The target is a resolvase/invertase-type recombinase catalytic domain-containing protein from Nocardia jinanensis.

Target sequence: MPYPYARRPSAQLRPTAIGFVRTEISGPHAPRHAEQIQRHARESGYRYLYTLRPPDDEPNPLTYVRALATALGAEVIIAFDLGQVDDRPALICDLGYRLETVCPHTVWAPSVPALVSGGAKV

Starting binder sequence: RLLRQLLELFEALFELILIALARGRASFFEIEGDLDDDDGESYNIRVYIKVTKNKNGKLTPTIKIFLTKKKKKR

Backbone model:
Amino acid sequence: MPYPYARRPSAQLRPTAIGFVRTEISGPHAPRHAEQIQRHARESGYRYLYTLRPPDDEPNPLTYVRALATALGAEVIIAFDLGQVDDRPALICDLGYRLETVCPHTVWAPSVPALVSGGAKV
Amino acid sequence: RLLRQLLELFEALFELILIALARGRASFFEIEGDLDDDDGESYNIRVYIKVTKNKNGKLTPTIKIFLTKKKKKR
Repeated sequence: MPYPYARRPSAQLRPTAIGFVRTEISGPHAPRHAEQIQRHARESGYRYLYTLRPPDDEPNPLTYVRALATALGAEVIIAFDLGQVDDRPALICDLGYRLETVCPHTVWAPSVPALVSGGAKV
Repeated sequence: RLLRQLLELFEALFELILIALARGRASFFEIEGDLDDDDGESYNIRVYIKVTKNKNGKLTPTIKIFLTKKKKKR
């Protein structure tokens, strides 16, 4: 790029985001996944608040995530990958949250209409 | 405000503790993140919640909260 650098042109309200990491899925990578979630949120322009590590053999870990997100008014939930939600993004999106993953980067909108088209291209 | 953010977090922590107690199992979970002051200061917060279960089945929650200033203002 021949230009010195571009500035962000808009000053708009940033959606609030939280992350979560299931240690039983991430294993030894859990600290790295948490760091990558935080970085992803900030690079995406979200207002990042917290990352939660729910109990590792929890059969319903999203109950903890939902409670935290609801209490904080979060709009976005960030996980490292779809494996963190058992490859079922609807588990997050049906609760009314946007789900984003870091690697690979995917975006899943909250919706009952076909807007949630399984991360289909634009 | 920092105080408002702390109150919101504590309300959320209370709900998380209730969920953990309702599980009826030993558990350990944590929350980490940042809090902002209205003076532009930032704090890192870490919360560790541990629920232990004794041999009689009684659940005892323990919470530890660490708040660390990331930036000085004065």

All structures and binding outcomes described here were predicted computationally rather than measured.

## Round 1

The replacements E30I and I31V changed the binder's first strand. E30 had paired backbones with target R53 and formed a salt bridge to it, while I31 had rested against target Y50 and L52.

The variant ranked better than the starting design and became the reference, the design on which further replacements were made. I30 kept the backbone hydrogen bond and still lay against R53, while V31 retained only Y50. The salt bridge was evidently dispensable. Both new residues are β-branched and suit strands, which may have helped, but their effects could not be separated.

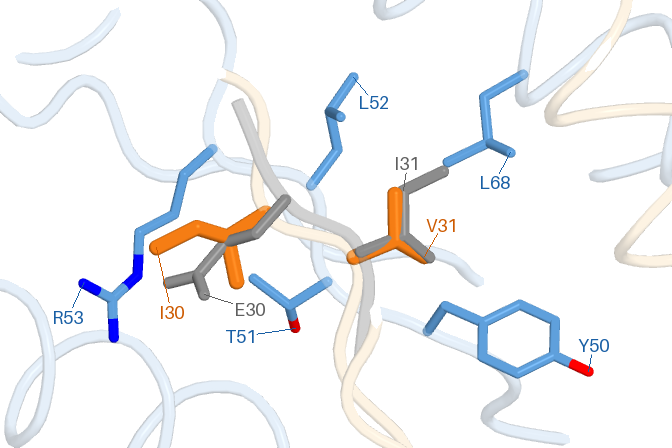
E30I and I31V near target Y50, L52 and R53, with old side chains in gray, new ones in orange and target residues in blue. Here and below, any dashes link polar atoms that lie close in one sampled model; the text goes by what most predictions agree on, which may be fewer bonds.

## Round 2

A12Y enlarged a residue of the binder's first helix that touched target L72. F29I replaced a strand residue lying against target P54, P55 and Y64.

Predicted affinity decreased sharply, and the reference was kept. The variant could not be placed reliably on the target. Tyrosine may have crowded the helix, or isoleucine may have covered less surface than the phenylalanine ring.

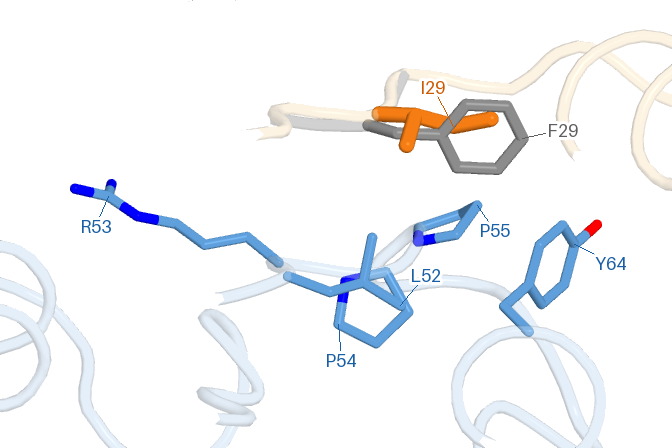
F29I laid onto the reference's pose, near target P54, P55 and Y64.

## Round 3

The binder received F28V, I30K and K73D. F28 had only grazed target R53, P54 and P55, I30 had paired with R53, and loop residue K73 had no lasting contact.

The ranking was essentially unchanged, and the reference stayed. V28 remained peripheral, D73 made no steady contact, and binder L16 gained target A67. K30 kept the backbone bond while bringing a positive charge close to R53. This tolerance suggested that backbone pairing mattered more here than charge.

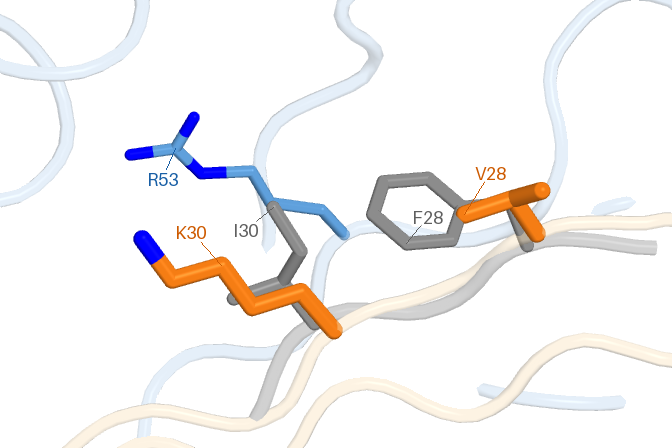
I30K and F28V, shown with target R53.

## Round 4

L9F introduced an aromatic ring where the binder's helix met target Y50. S27G removed a strand side chain that had rested on target P55.

The result was a large predicted loss, and neither replacement was kept. F9 still lay against Y50, while G27 made little contact with P55. These modest differences did not explain so large a drop.

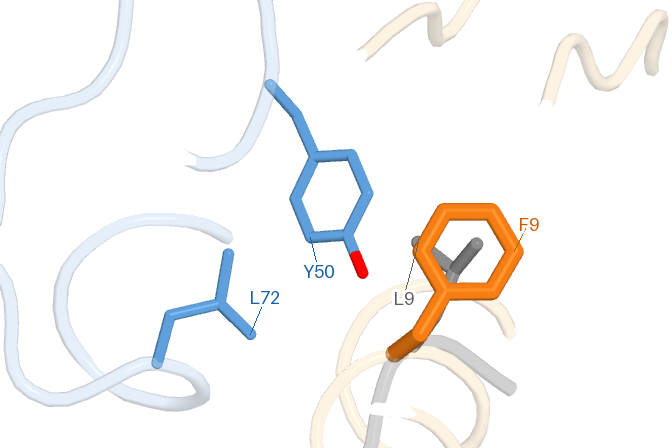
L9F, shown with target Y50 and L72.

## Round 5

S27G was now combined with G33N. Binder S27 had contacted target P55, and G33 had only brushed target Y48, L49 and Y50.

This variant was a better predicted binder and became the reference. G27 largely let go of P55, but N33 hydrogen-bonded to the backbone of Y48 and L49 and lay against Y48 and Y50. The helix contacts shifted too: binder E8 gained a salt bridge to target R47, and A12 gained packing and a backbone hydrogen bond with Y50. Binder L16, I19 and R23 lost target Y64, T63 and E58, respectively. The asparagine amide plausibly anchored the strand to the target's loop, although it was not tested alone.

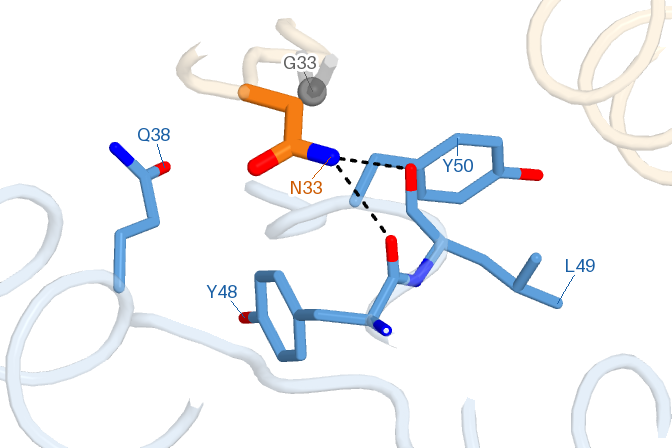
G33N beside target Y48, L49 and Y50.

## Round 6

The replacements were A12Y and E32D. Binder A12 now nestled against target L49, Y50 and L72. E32 touched target A34, paired backbones with T51 and formed a salt bridge with R53.

The design ranked far worse and was discarded. No dependable pose emerged. The close surroundings of A12 made crowding by tyrosine a reasonable suspect, though the shorter acid could not be excluded.

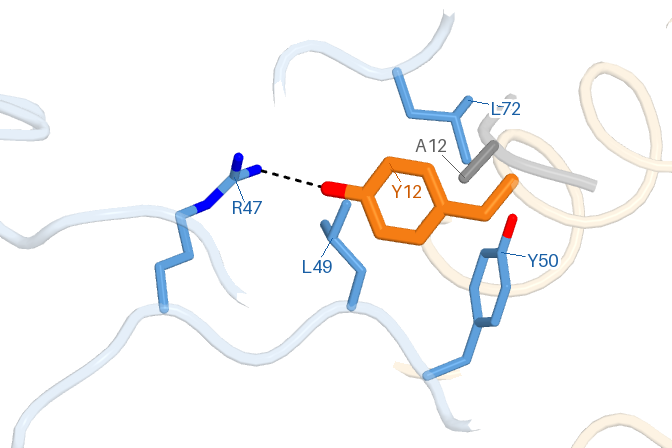
A12Y among target R47, L49, Y50 and L72.

## Round 7

E32L put a hydrocarbon in place of the binder's acid near target A34, T51 and R53. It came with K70H, at a loop position that scarcely reached target E35.

Predicted affinity fell steeply, leaving the reference in place. The binding mode was uncertain. Leucine cannot form side-chain hydrogen bonds or salt bridges, so it may have suited this partly polar patch poorly, but K70H could also have contributed.

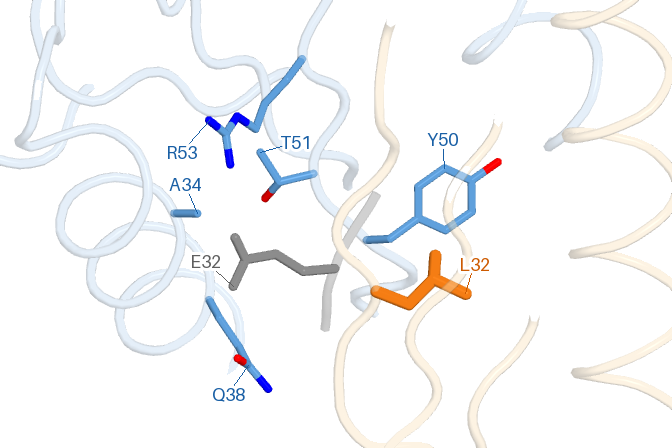
E32L near target A34, Q38, T51 and R53.

## Round 8

L13I was combined with two reversions, I30E and N33G. Binder L13 had skimmed target Y50, I30 had paired with R53, and N33 had bonded to the backbone of Y48 and L49.

The variant was a poorer predicted binder and was dropped. I13 had no steady contact, E30 regained its salt bridge, and G33 lost the loop hydrogen bonds. Binder E8 and A12 also gave up their round 5 gains, while L16, I19 and L35 picked up target Y64, T63 and Y50. This supported the inference that N33 helped seat the helix.

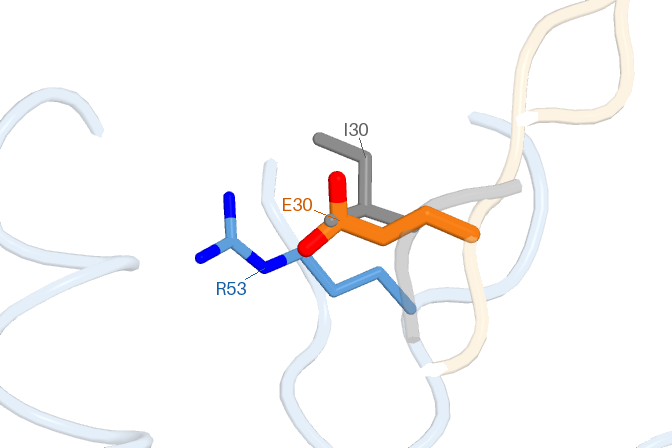
I30E beside target R53.

## Round 9

L9F, L13V and E32D were made together. Binder L9 had rested on target Y50 and L13 had barely reached it, while E32 had engaged target A34, T51 and R53.

The combination brought a predicted gain and became the reference. F9 and V13 both packed against Y50. D32 kept the T51 pairing but exchanged the R53 salt bridge for a hydrogen bond to target Q38. Binder V31 took over target L52 from F29, and D34 traded its bond to Q38 for a backbone bond to target R42.

Fuller packing around Y50 may have helped. Since L9F and E32D had each appeared in a much poorer design, their value seemed to depend on the accompanying residues.

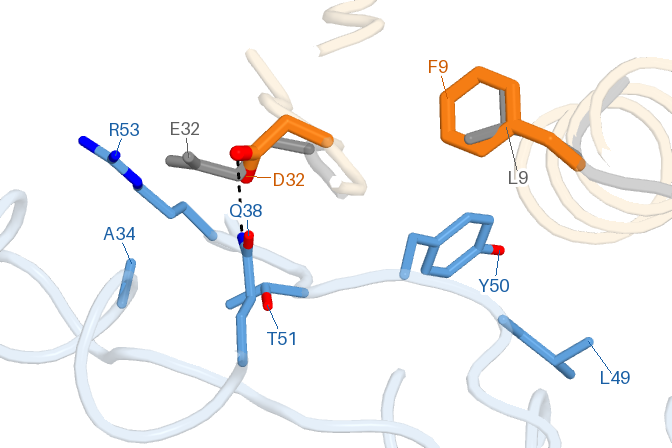
E32D and L9F with target Q38, Y50, T51 and R53.

## Round 10

The binder received L3E, A12Y and F29I. L3 had no steady target contact, A12 sat against target Y50 and L72, and F29 covered P55 and Y64.

A large predicted loss followed, and the reference stood. As in round 2, no reliable pose was found. The same two interface positions had changed, so their contributions remained entangled.

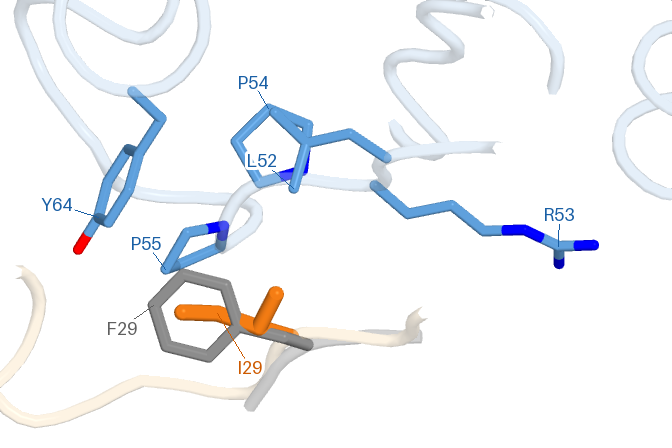
F29I near target P54, P55 and Y64.

## Round 11

A12Y was joined by R1S and E15P. Binder A12 had contacted target Y50 and L72, E15 had lain against A71 and L72, and R1 had no stable partner.

The variant ranked far below the reference and was set aside. Y12 touched L49 and L72 and kept its backbone bond to Y50, but no longer packed on it. P15 lost A71, S1 stayed unengaged, and the Q38 hydrogen bond passed from binder D32 to N33. Proline lacks a backbone amide hydrogen, so helix distortion may have added to any crowding.

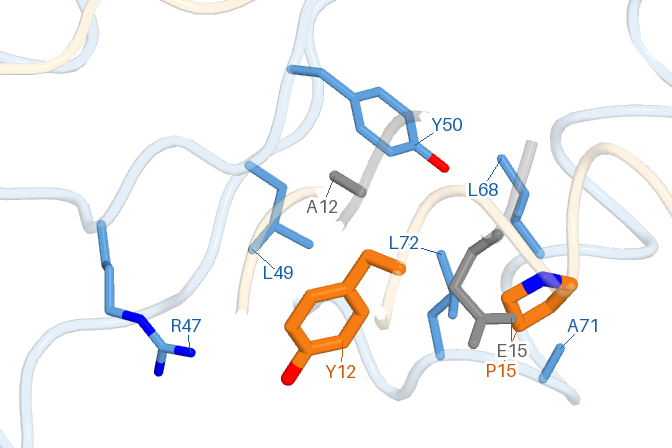
A12Y and E15P with target L49, Y50, A71 and L72.

## Round 12

A20E placed an acid at a binder helix position just within reach of target Y64. R74Q changed the last residue, which made no lasting contact, to glutamine.

Predicted affinity decreased, so neither was retained. E20 hydrogen-bonded to Y64 and binder L16 packed on that ring, while Q74 remained free. However, binder I19 lost target A67 and D32 lost Q38. The new bond may not have repaid the cost of bringing a charge beside a largely nonpolar surface.

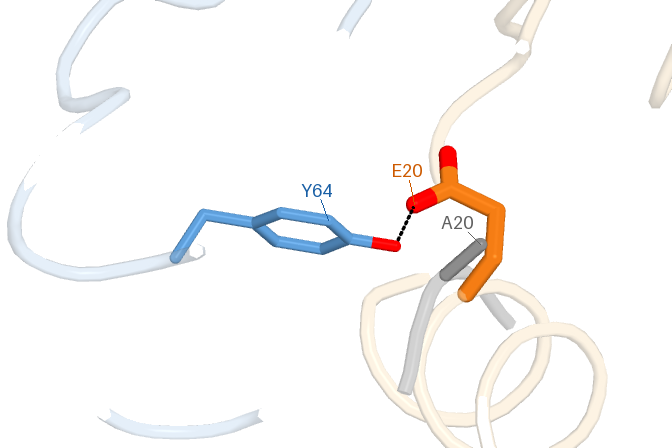
A20E beside target Y64.

## Round 13

A12Y and E15P were tried without R1S. The binder's alanine had touched target Y50 and L72, and its glutamate A71 and L72.

This was a much poorer predicted binder and was not kept. Y12 hydrogen-bonded to target R47 and contacted L49, Y50 and L72, while P15 held only L72. Target Q38 again switched from binder D32 to N33, and D34 lost its backbone bond to R42. R1S was therefore not needed for the loss.

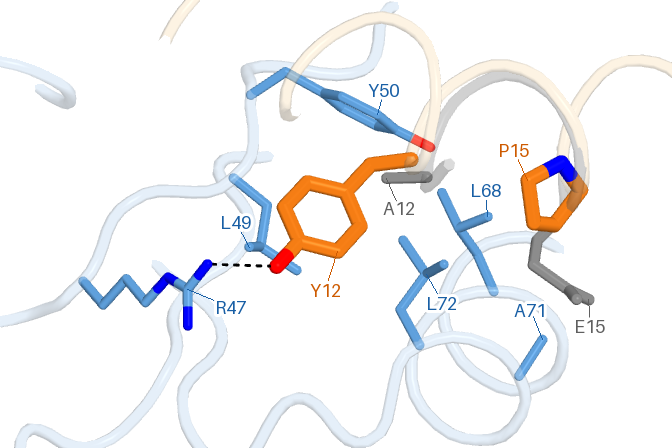
A12Y and E15P among target R47, Y50, A71 and L72.

## Round 14

L3E accompanied A12Y. Binder L3 had no regular partner on the target, whereas A12 lay against Y50 and L72.

The design ranked far worse, and the reference remained. E3 made no steady contact. Y12 bonded to target R47, packed on L49, Y50 and L72, and kept its backbone bond. With no other interface residue replaced, this pointed most directly to the tyrosine. Its contacts looked favorable, so strain from its bulk was only an inference.

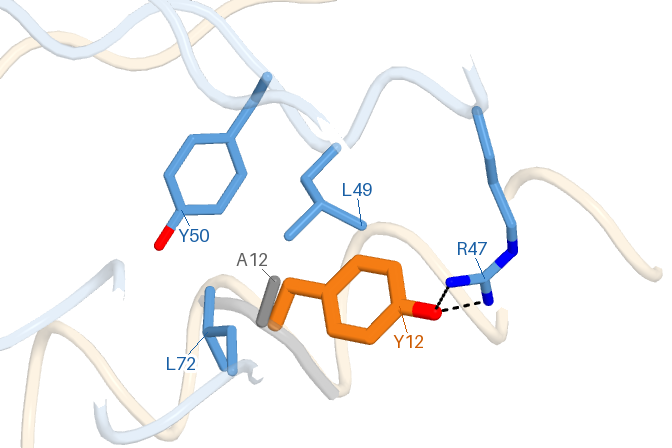
A12Y with target R47, L49, Y50 and L72.

## Round 15

F9L, I30E and D32E restored starting residues in the binder. F9 had packed on target Y50, I30 had paired with R53, and D32 had bonded to Q38 and T51.

Predicted affinity dropped markedly, and the reversions were discarded. The pose was unreliable, even though all three residues had worked together in the starting design. This again suggested that each depended on the rest of the sequence.

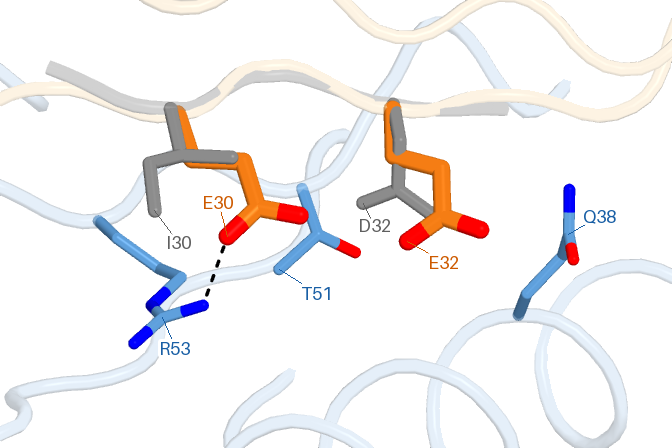
I30E and D32E near target Q38, T51 and R53.

## Round 16

A12Y and F29I were applied to the current reference. Binder A12 had met target Y50 and L72, and F29 had met P55 and Y64.

The outcome was a large predicted loss, and the pair was rejected. No trustworthy pose emerged. Every design with Y12 had fared badly, consistent with limited room there. F29I had never appeared without it, so its own effect was unknown.

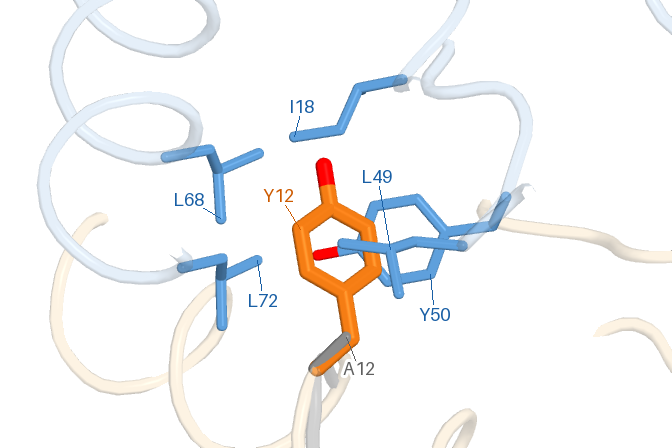
A12Y laid onto the reference's pose, near target L49, Y50, L68 and L72.

## Round 17

F28V and D34N altered the binder's first strand. F28 had lightly touched target R53, P54 and P55, and D34 had made a backbone hydrogen bond to target R42.

The variant ranked worse and was not carried forward. V28 stayed marginal, while N34 kept R42 and added packing and a backbone bond with Q38. Binder D32 swapped Q38 for a salt bridge to R53, and R23 and F29 gained target P55 and P54, respectively. However, N33 lost its Y48 bond and Y50 packing. Since F28V had been tolerated in round 3, removing the charge at 34 and loosening N33 seemed the likelier cause.

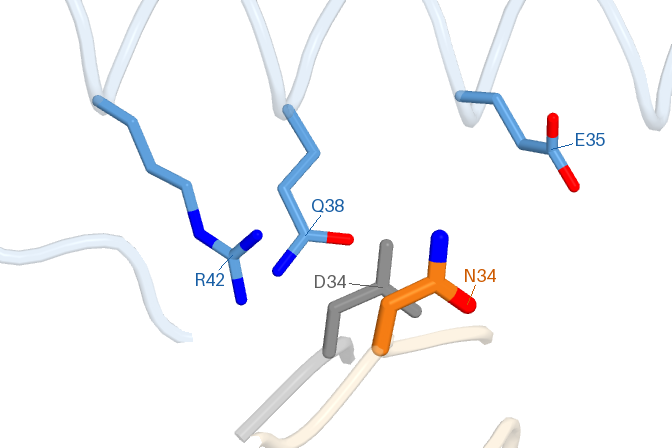
D34N beside target E35, Q38 and R42.

## Round 18

F9Y added a hydroxyl to the binder ring resting on target Y50. R23K changed a helix residue that had lain against target Y64.

The result was a far poorer predicted binder, and the reference held. Y9 still packed on Y50, and K23 kept Y64 while hydrogen-bonding to target T63. Target Q38 bonded to binder N33 and D34 instead of D32. Burying the hydroxyl or losing arginine's flat guanidinium group might have been costly, but the contacts did not account for the size of the loss.

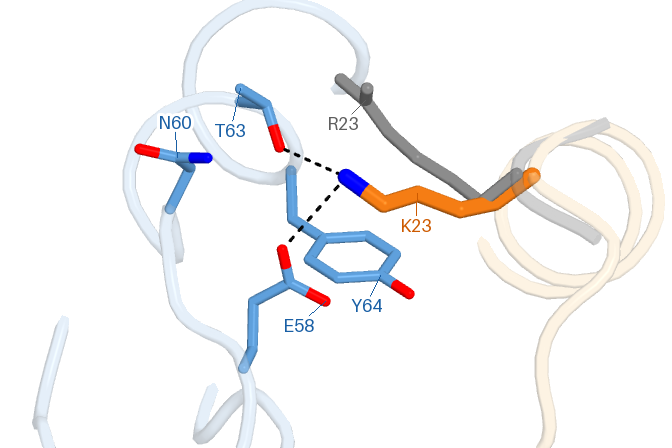
R23K near target E58, T63 and Y64.

## The final design

The round 9 design was best overall, ranking far better than the start, with a confidently predicted interface. It carried L9F, L13V, S27G, E30I, I31V, E32D and G33N.

Final binder sequence: RLLRQLLEFFEAVFELILIALARGRAGFFIVDNDLDDDDGESYNIRVYIKVTKNKNGKLTPTIKIFLTKKKKKR

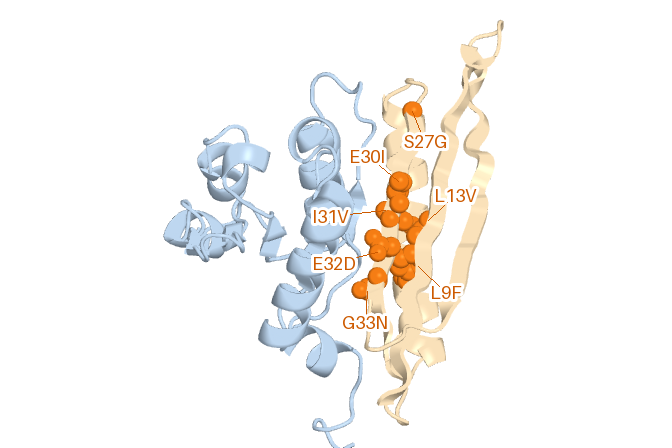
The final complex, with the target in pale blue, the binder in pale orange and side chains that differ from the start as orange spheres.

The predictions favored a binder strand paired with target T51 and R53 through the backbones of positions 32 and 30. Position 30 needed no salt bridge and did well as isoleucine. Short polar side chains suited the positions that followed, with D32 reaching target Q38, N33 holding the backbone of Y48 and L49, and D34 lying by R42.

They also favored nonpolar packing around target Y50, supplied by binder F9, V13, V31 and a small A12. Binder L16, I19, R23 and F29 covered the neighboring surface of target L52, P55, Y64, A67 and L68, while E15 lay against A71 and L72. Around this core, binder E8, R25 and D36 formed salt bridges with target R47, E58 and R42, respectively.

The clearest thing to avoid was tyrosine at binder position 12. Proline at 15, leucine at 32, glutamate at 20, asparagine at 34 and the F9Y and R23K pair also appeared only in poorer predicted binders, though none of these replacements was tested alone. Overall, the predictions favored a snug helix and an anchored strand over simply adding contacts.